Designing a minibinder against precorrin-2 dehydrogenase

The target is Bacillus precorrin-2 dehydrogenase: MNGFYPVNIRFTDKKIVIIGGGKMAERKIRSFQHSGANLEIVSPTLTETLHKLLLDSVFIWKQKYFSKEDIEGAFMVIAATNEPRINQAVKEHASANQLVCLLDNQDLSDVQFPAIVRRGKLIIATSTSGASPALSKKITEKLAADFDERYASYLDFLHVARCVILKQVNNPQLKKELLTEIVHDTFLHSNQRWEDFKKLLIGRNIELTIKEAE

The starting binder is: GRRSSRRRRRRRKKIKKIKELLKELEELIEEEDGEDSEEAREIVQGMEFILWLAINSNFGLENALKFIEEVFGPYFSDEEKEVLKKMFKVAS

This is the structural model for those sequences.
Amino acid sequence: MNGFYPVNIRFTDKKIVIIGGGKMAERKIRSFQHSGANLEIVSPTLTETLHKLLLDSVFIWKQKYFSKEDIEGAFMVIAATNEPRINQAVKEHASANQLVCLLDNQDLSDVQFPAIVRRGKLIIATSTSGASPALSKKITEKLAADFDERYASYLDFLHVARCVILKQVNNPQLKKELLTEIVHDTFLHSNQRWEDFKKLLIGRNIELTIKEAE
Amino acid sequence: GRRSSRRRRRRRKKIKKIKELLKELEELIEEEDGEDSEEAREIVQGMEFILWLAINSNFGLENALKFIEEVFGPYFSDEEKEVLKKMFKVAS
């Protein structure tokens, strides 16, 4: 059984080389542009949108046709041309240490890109393993509606609140109760959730350890 | 005694300066997004909570600023980041 295994990959300072300058390359540049990856396009031409992104220094452009030297040192290579022969040449020249994605051939690809809903720290990734892209889209749209833009700030709050509870609350039962309470929908919907949390801590008589003042 | 009083005065001065800088940072954020912005309100309230924690617990001012930077730093402009940098200097 050939298994794709879902993972989050840290792309900070990783080199991604995209072969091709069309609409498929455009979509991949936009999906990675805030990932911290070092993005590079190898193609003879770019779309108008990619030219605008080039002016914003989103990626480095090598204006040329693909040659095998272009993928040396890449962590990931994405073959995004309209020419299957070029896409196949990318796979043939990639080393065993490189992750290869052929946008026209998932069977030869090391990487599949799921549908993603992102709300700050919240990531929801959906895949039907190629069985139904239409169903994957439908599920993703429902999840995007259910987990809307409020979740970005809510997850920032939950991150802080969890750290506070773990560090400042010694009673294991109370710790568990507080961790459960902060994920209740009232905190999601509150426009003063930080004050609500402060009041919760005070109302439970949480003794805050005060550092020696001087 | 005099040593204890001097230490408390130094801490109060440091907290006062940090609060002044926090107000400056909050004003910059509110100007960028508008006073009625839910996003600006969330950031401002979160920073005030984290500072409250630092004053009233052993969390510490420097750790509070690191937490503010970690959580809210991605939303800060360059000017806002410069104010935060000043706050770190005061806390150190």

All structures and outcomes here are computed predictions, and none has been confirmed by experiment.

1. Q: What happens to binding if we go with W52L/S57F in the starting binder, our first reference? A: It is predicted to get much weaker. In the reference, W52 on binder helix 2 lies against target K198 and L208, and loop residue S57 also meets target L208. The variant cannot be placed reliably, so losing the broad indole and crowding the loop both remain possible causes.

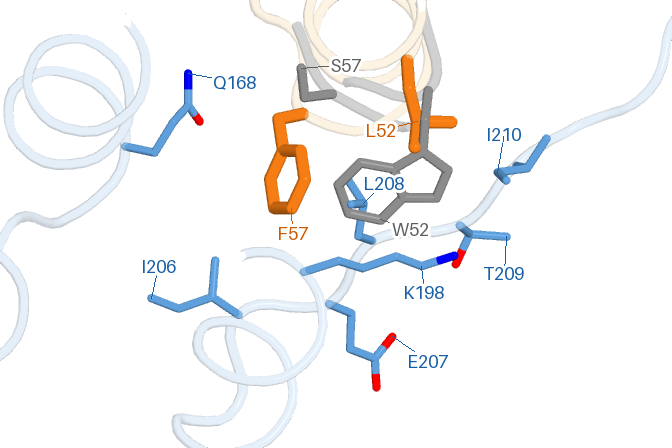
S57F and W52L near target K198 and L208, with old side chains gray, new ones orange and target residues blue. Throughout, dashed lines are the polar contacts of just the one model drawn; only those that persist from model to model count as bonds in the text.

2. Q: Would W52Q/Y75H be a stronger or a weaker candidate? A: Weaker, the prediction says. H75 on helix 3 preserves the tyrosine's hydrogen bond to target D156, but Q52 gives up the tryptophan's packing. The binder shifts, gaining contact with target H159 and K121 while losing some with R193, W194 and Q168. The missing indole is the likelier cause.

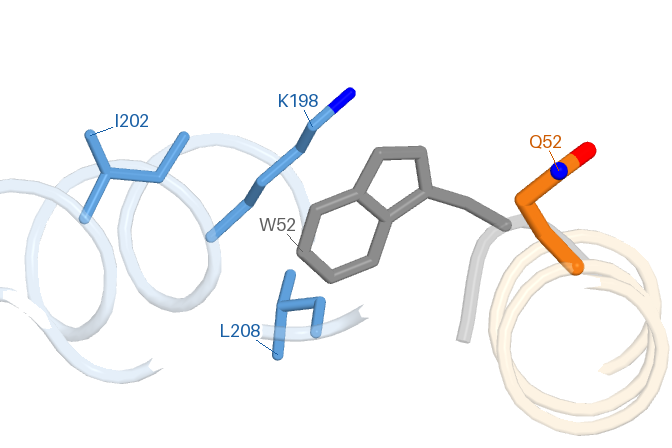
W52Q with target K198, I202 and L208.

3. Q: Does K17E/E42Q/F59Y/N63D push affinity up or down? A: Up, as modelled, and this becomes the reference. On helix 2, Q42 trades glutamate's salt bridge to target R193 for a hydrogen bond, while still bonding to target W194. In the loop, Y59 settles against target K167, which F59 only grazed. Positions 17 and 63 make no lasting contact before or after. No substitution can be credited individually.

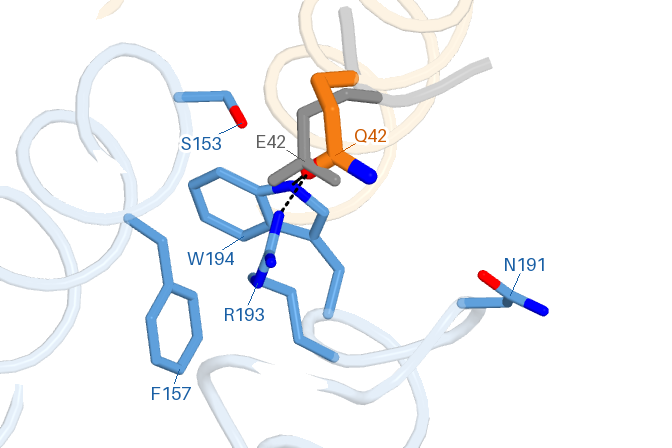
E42Q with target S153, R193 and W194.

4. Q: Does Q42K/N56Y reduce how well the binder holds on? A: Yes, the predicted hold is greatly reduced. K42 loses glutamine's hydrogen bonds to target R193 and W194, bonds to target S153 instead, and brings positive charge close to that arginine. Repulsion is a plausible cause, though Y56 may contribute: it gains a backbone bond to target T209 while its neighbour S57 stops packing against target L208.

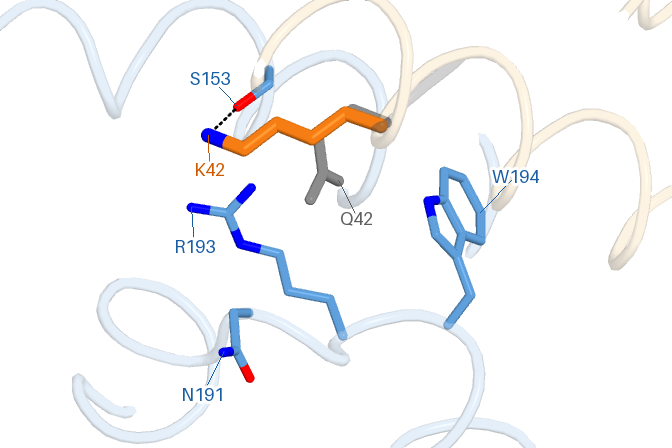
Q42K with target S153, R193 and W194.

5. Q: What happens with Q42R/Q45Y/Y59A/F72A? A: Predicted binding falls sharply, and no dependable arrangement emerges. Arginine again puts positive charge at the position facing target R193. The alanines remove rings that rested on target K167 and W194, and tyrosine adds bulk where Q45 met that same tryptophan. Any of these could hurt.

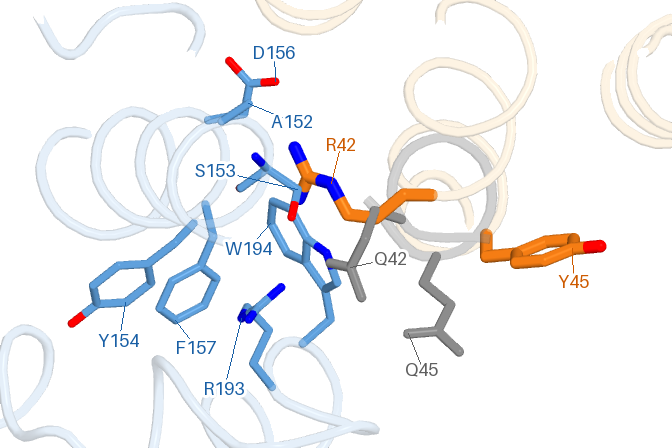
Q42R and Q45Y laid onto the reference pose, near target S153, R193 and W194.

6. Q: Would E35D/S57T make a stronger or a weaker candidate? A: Neither; it is computed to be about equivalent, so the reference stays. Loop position 35 has no stable target contact with either acid. T57 makes a backbone hydrogen bond to target T209 in place of serine's bond and packing with target L208, suggesting some freedom in how these loops pair.

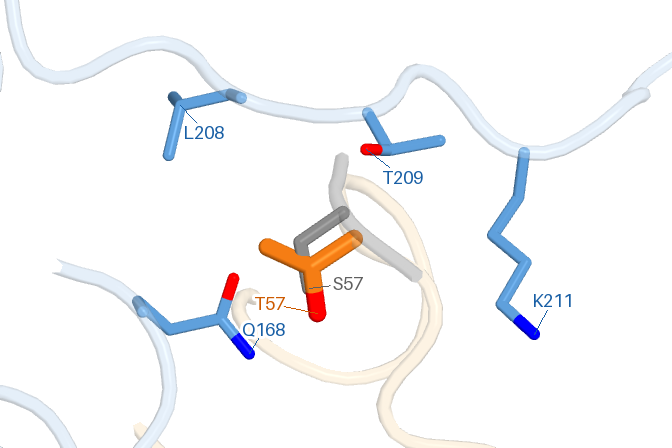
S57T with target L208 and T209.

7. Q: Which way does F49L/N56Y move affinity? A: Far down, in the prediction, with no trustworthy placement. F49 on helix 2 sits among target V160, V164, W194, F197 and K198, a largely hydrophobic pocket that leucine may fill poorly. However, N56Y, at a position that only skims target L208 and T209, also features in variant 4 and could account for some of the loss.

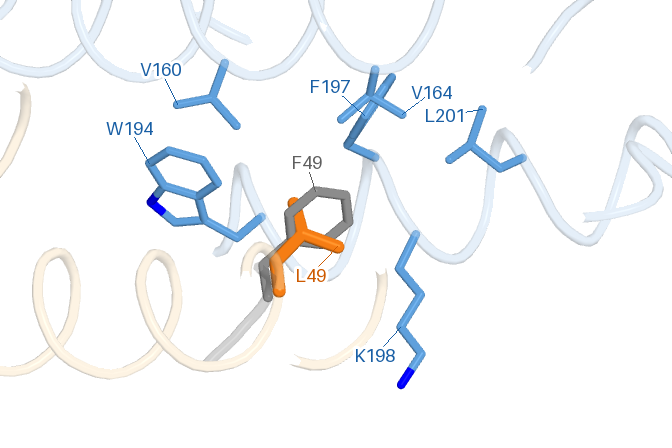
F49L with target V160, V164, W194, F197 and K198.

8. Q: Does Q42V/L53A/F67W/E70W loosen the hold on the target? A: Yes, the modelled hold is far weaker and the binder's position uncertain. Valine cannot reproduce the side-chain hydrogen bonds of Q42, and alanine shortens the reach of L53 toward target V164. The tryptophans add bulk to helix 3, near target H159, V160 and C163. Their separate effects are unresolved.

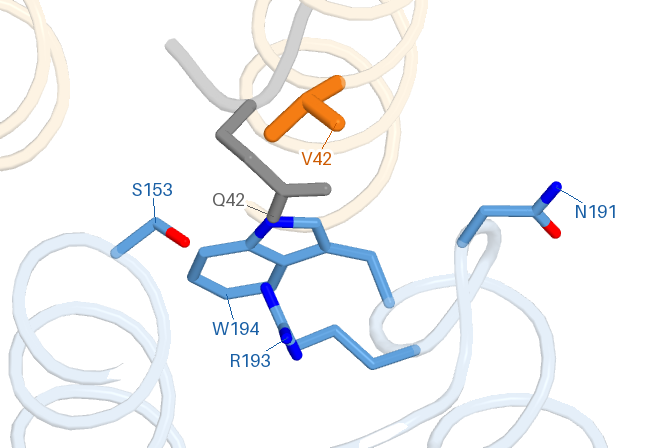
Q42V with target S153, R193 and W194.

9. Q: What becomes of binding with S57R/N58Y/E70D/V71L? A: It is expected to weaken. R57 moves its backbone bond from target L208 to K211, and Y58 adds target Q168 and L208 to the asparagine's contact with I210. But D70 loses a faint touch on target H159, L71 leaves target V160, and binder F49, W52 and F72 each lose packing. The loop's gains apparently fail to offset poorer helix seating.

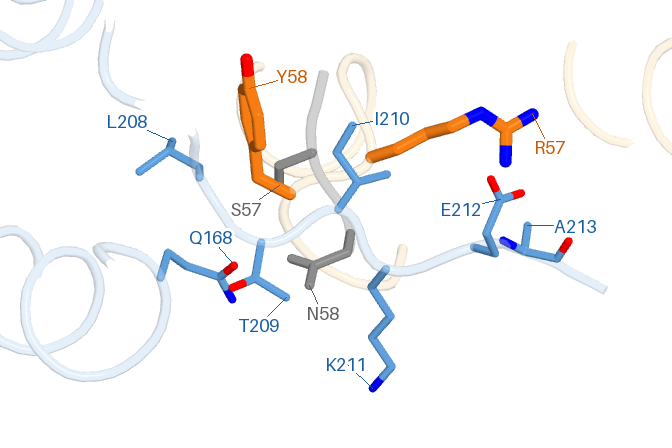
N58Y and S57R with target Q168, L208, I210 and K211.

10. Q: Would G46A/F49Y/N56S/Y59L be stronger or weaker? A: Much weaker, by prediction, and without a reliable docking position. Y49 adds a hydroxyl to the ring occupying the hydrophobic pocket, while A46 adds a methyl near target W194; either might disturb the fit. L59 removes the ring against target K167, and S56 alters a marginal contact.

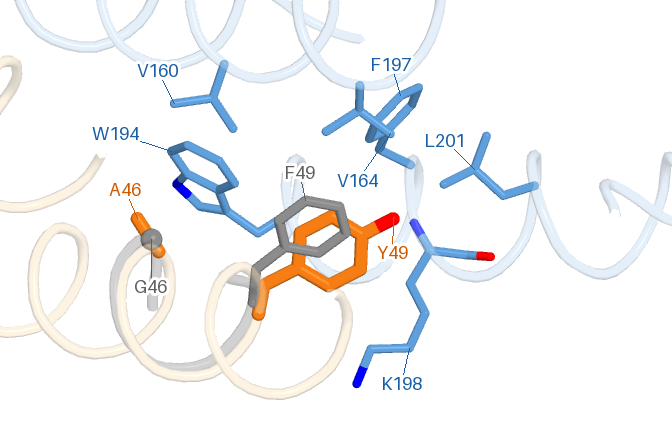
F49Y and G46A laid onto the reference pose, near target V160, W194 and F197.

11. Q: Does F67W/E70Q raise or lower affinity? A: Neither, as computed, and the reference stands. W67 keeps the phenylalanine's packing on target V160 and C163 and extends to V164, while Q70 drops a glancing contact with target H159. Tryptophan evidently can fit here, so it is unlikely to explain variant 8 alone.

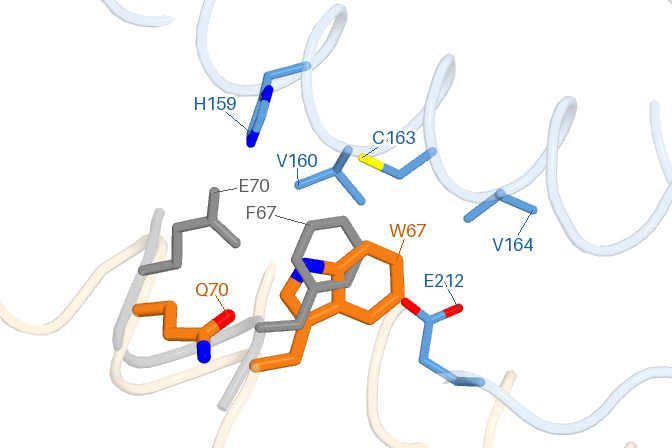
F67W and E70Q with target H159, V160, C163 and V164.

12. Q: Does I50M/N58R reduce the binder's grip? A: Yes, the predicted grip is reduced. M50 only brushes target V160, where isoleucine packed, and binder F49 and F67 lose that valine too. R58 exchanges packing on target I210 for faint contact with Q168 and K211. Although binder D63 gains a salt bridge to target K167, the looser hydrophobic centre probably matters more.

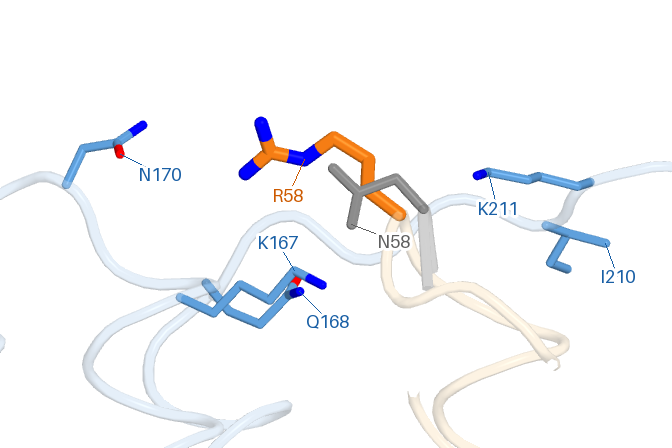
N58R with target K167, Q168, I210 and K211.

13. Q: What happens if we choose N58D/F67L? A: Predicted binding improves, making this the reference. D58 leaves target I210 and hydrogen bonds to target Q168. The smaller L67 retains target C163 but releases V160, which binder F72 now contacts. Binder D63 forms a salt bridge with target K167 and V71 reaches target H159, although F49 loses target V164. Helix 3 may sit better, but neither substitution is tested alone.

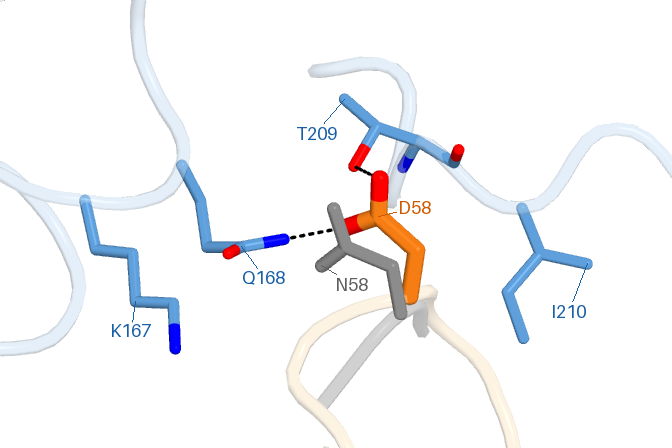
N58D with target K167, Q168 and I210.

14. Q: Would R11Q/I50K/W52E/Y75S be a stronger or a weaker candidate? A: Far weaker, the modelling suggests, with no convincing complex. Charges replace the hydrophobic side chains that covered target V160, I202 and L208, which is probably costly. Serine is also likely too short to reproduce the bond from Y75 to target D156. R11, on helix 1, has only a fleeting contact with target I210 to lose.

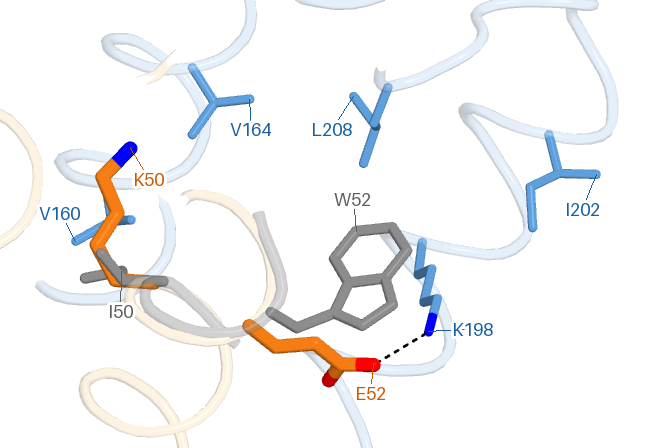
W52E and I50K with target V160, K198, I202 and L208.

15. Q: Does I55Y/D58R send affinity up or down? A: In neither direction, by prediction, so the reference is kept. Y55 loses the isoleucine's slight contact with target I210, while R58 packs there instead of bonding to target Q168. That bond therefore looks dispensable, and the tolerance of arginine points toward I50M as the trouble in variant 12.

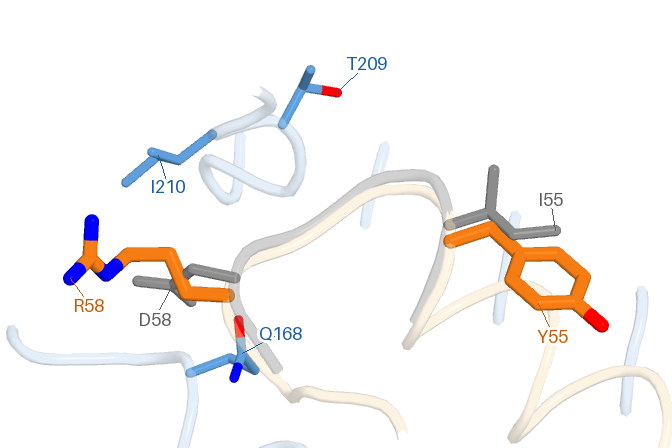
D58R and I55Y with target Q168, T209 and I210.

16. Q: Does W52D/L67I/V71Q/F72D weaken the hold? A: Yes, the expected hold drops greatly, and the binder finds no well-defined position. Aspartates replace the rings covering target I202 and L208 on one side and V160 and W194 on the other. Q71 puts a polar group where valine met target H159 and V160, and I67 changes the branching beside target C163. Lost hydrophobic packing is the likely explanation.

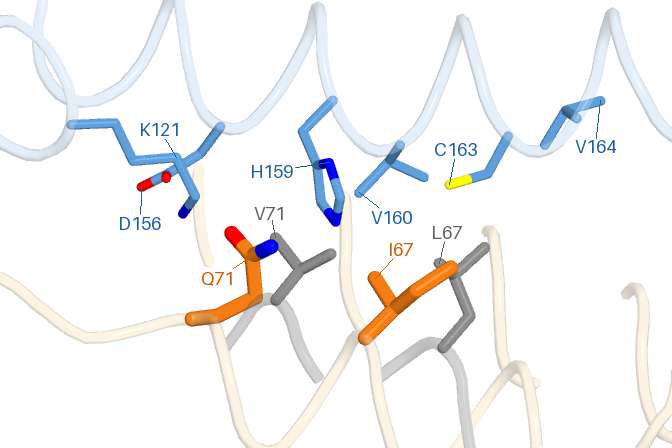
V71Q and L67I with target D156, H159, V160 and C163.

The best design is variant 13, which carries K17E/E42Q/N58D/F59Y/N63D/F67L and is predicted to bind far better than the start: GRRSSRRRRRRRKKIKEIKELLKELEELIEEEDGEDSEEARQIVQGMEFILWLAINSDYGLEDALKLIEEVFGPYFSDEEKEVLKKMFKVAS

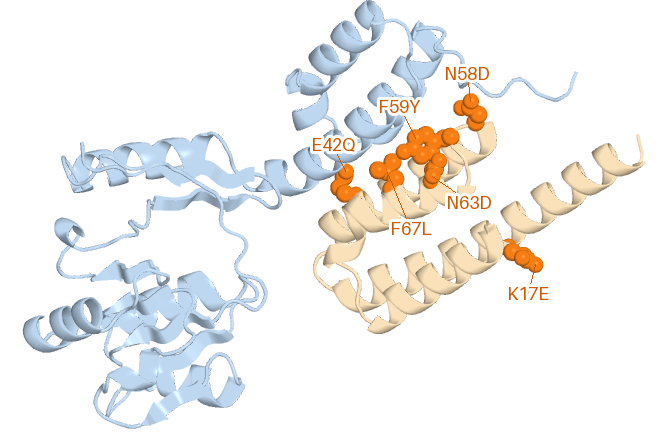
The final complex, with the target pale blue, the binder pale orange and side chains that differ from the start as orange spheres.

For this target, the predictions favor a hydrophobic centre supplied by binder helices 2 and 3. F49 fills the pocket around target V160, W194, F197 and L201, and W52 covers target K198, I202 and L208. Binder I50, L53, V71 and F72 complete the packing on target V160, V164 and W194. Position 67, beside target C163, accepts leucine, phenylalanine or tryptophan.

Around that centre, the predictions favor polar partners: glutamine at 42 for target R193 and W194, tyrosine at 75 for target D156, and Y59 with D63 for target K167. Position 58 tolerates either charge, and position 57 accepts serine or threonine.

They disfavor positive charge at 42, replacement of the rings at 49, 52 and 72, and charged residues in the hydrophobic centre, and they give reason for caution with tyrosine at 56. Because every variant combines substitutions, these preferences remain inferences.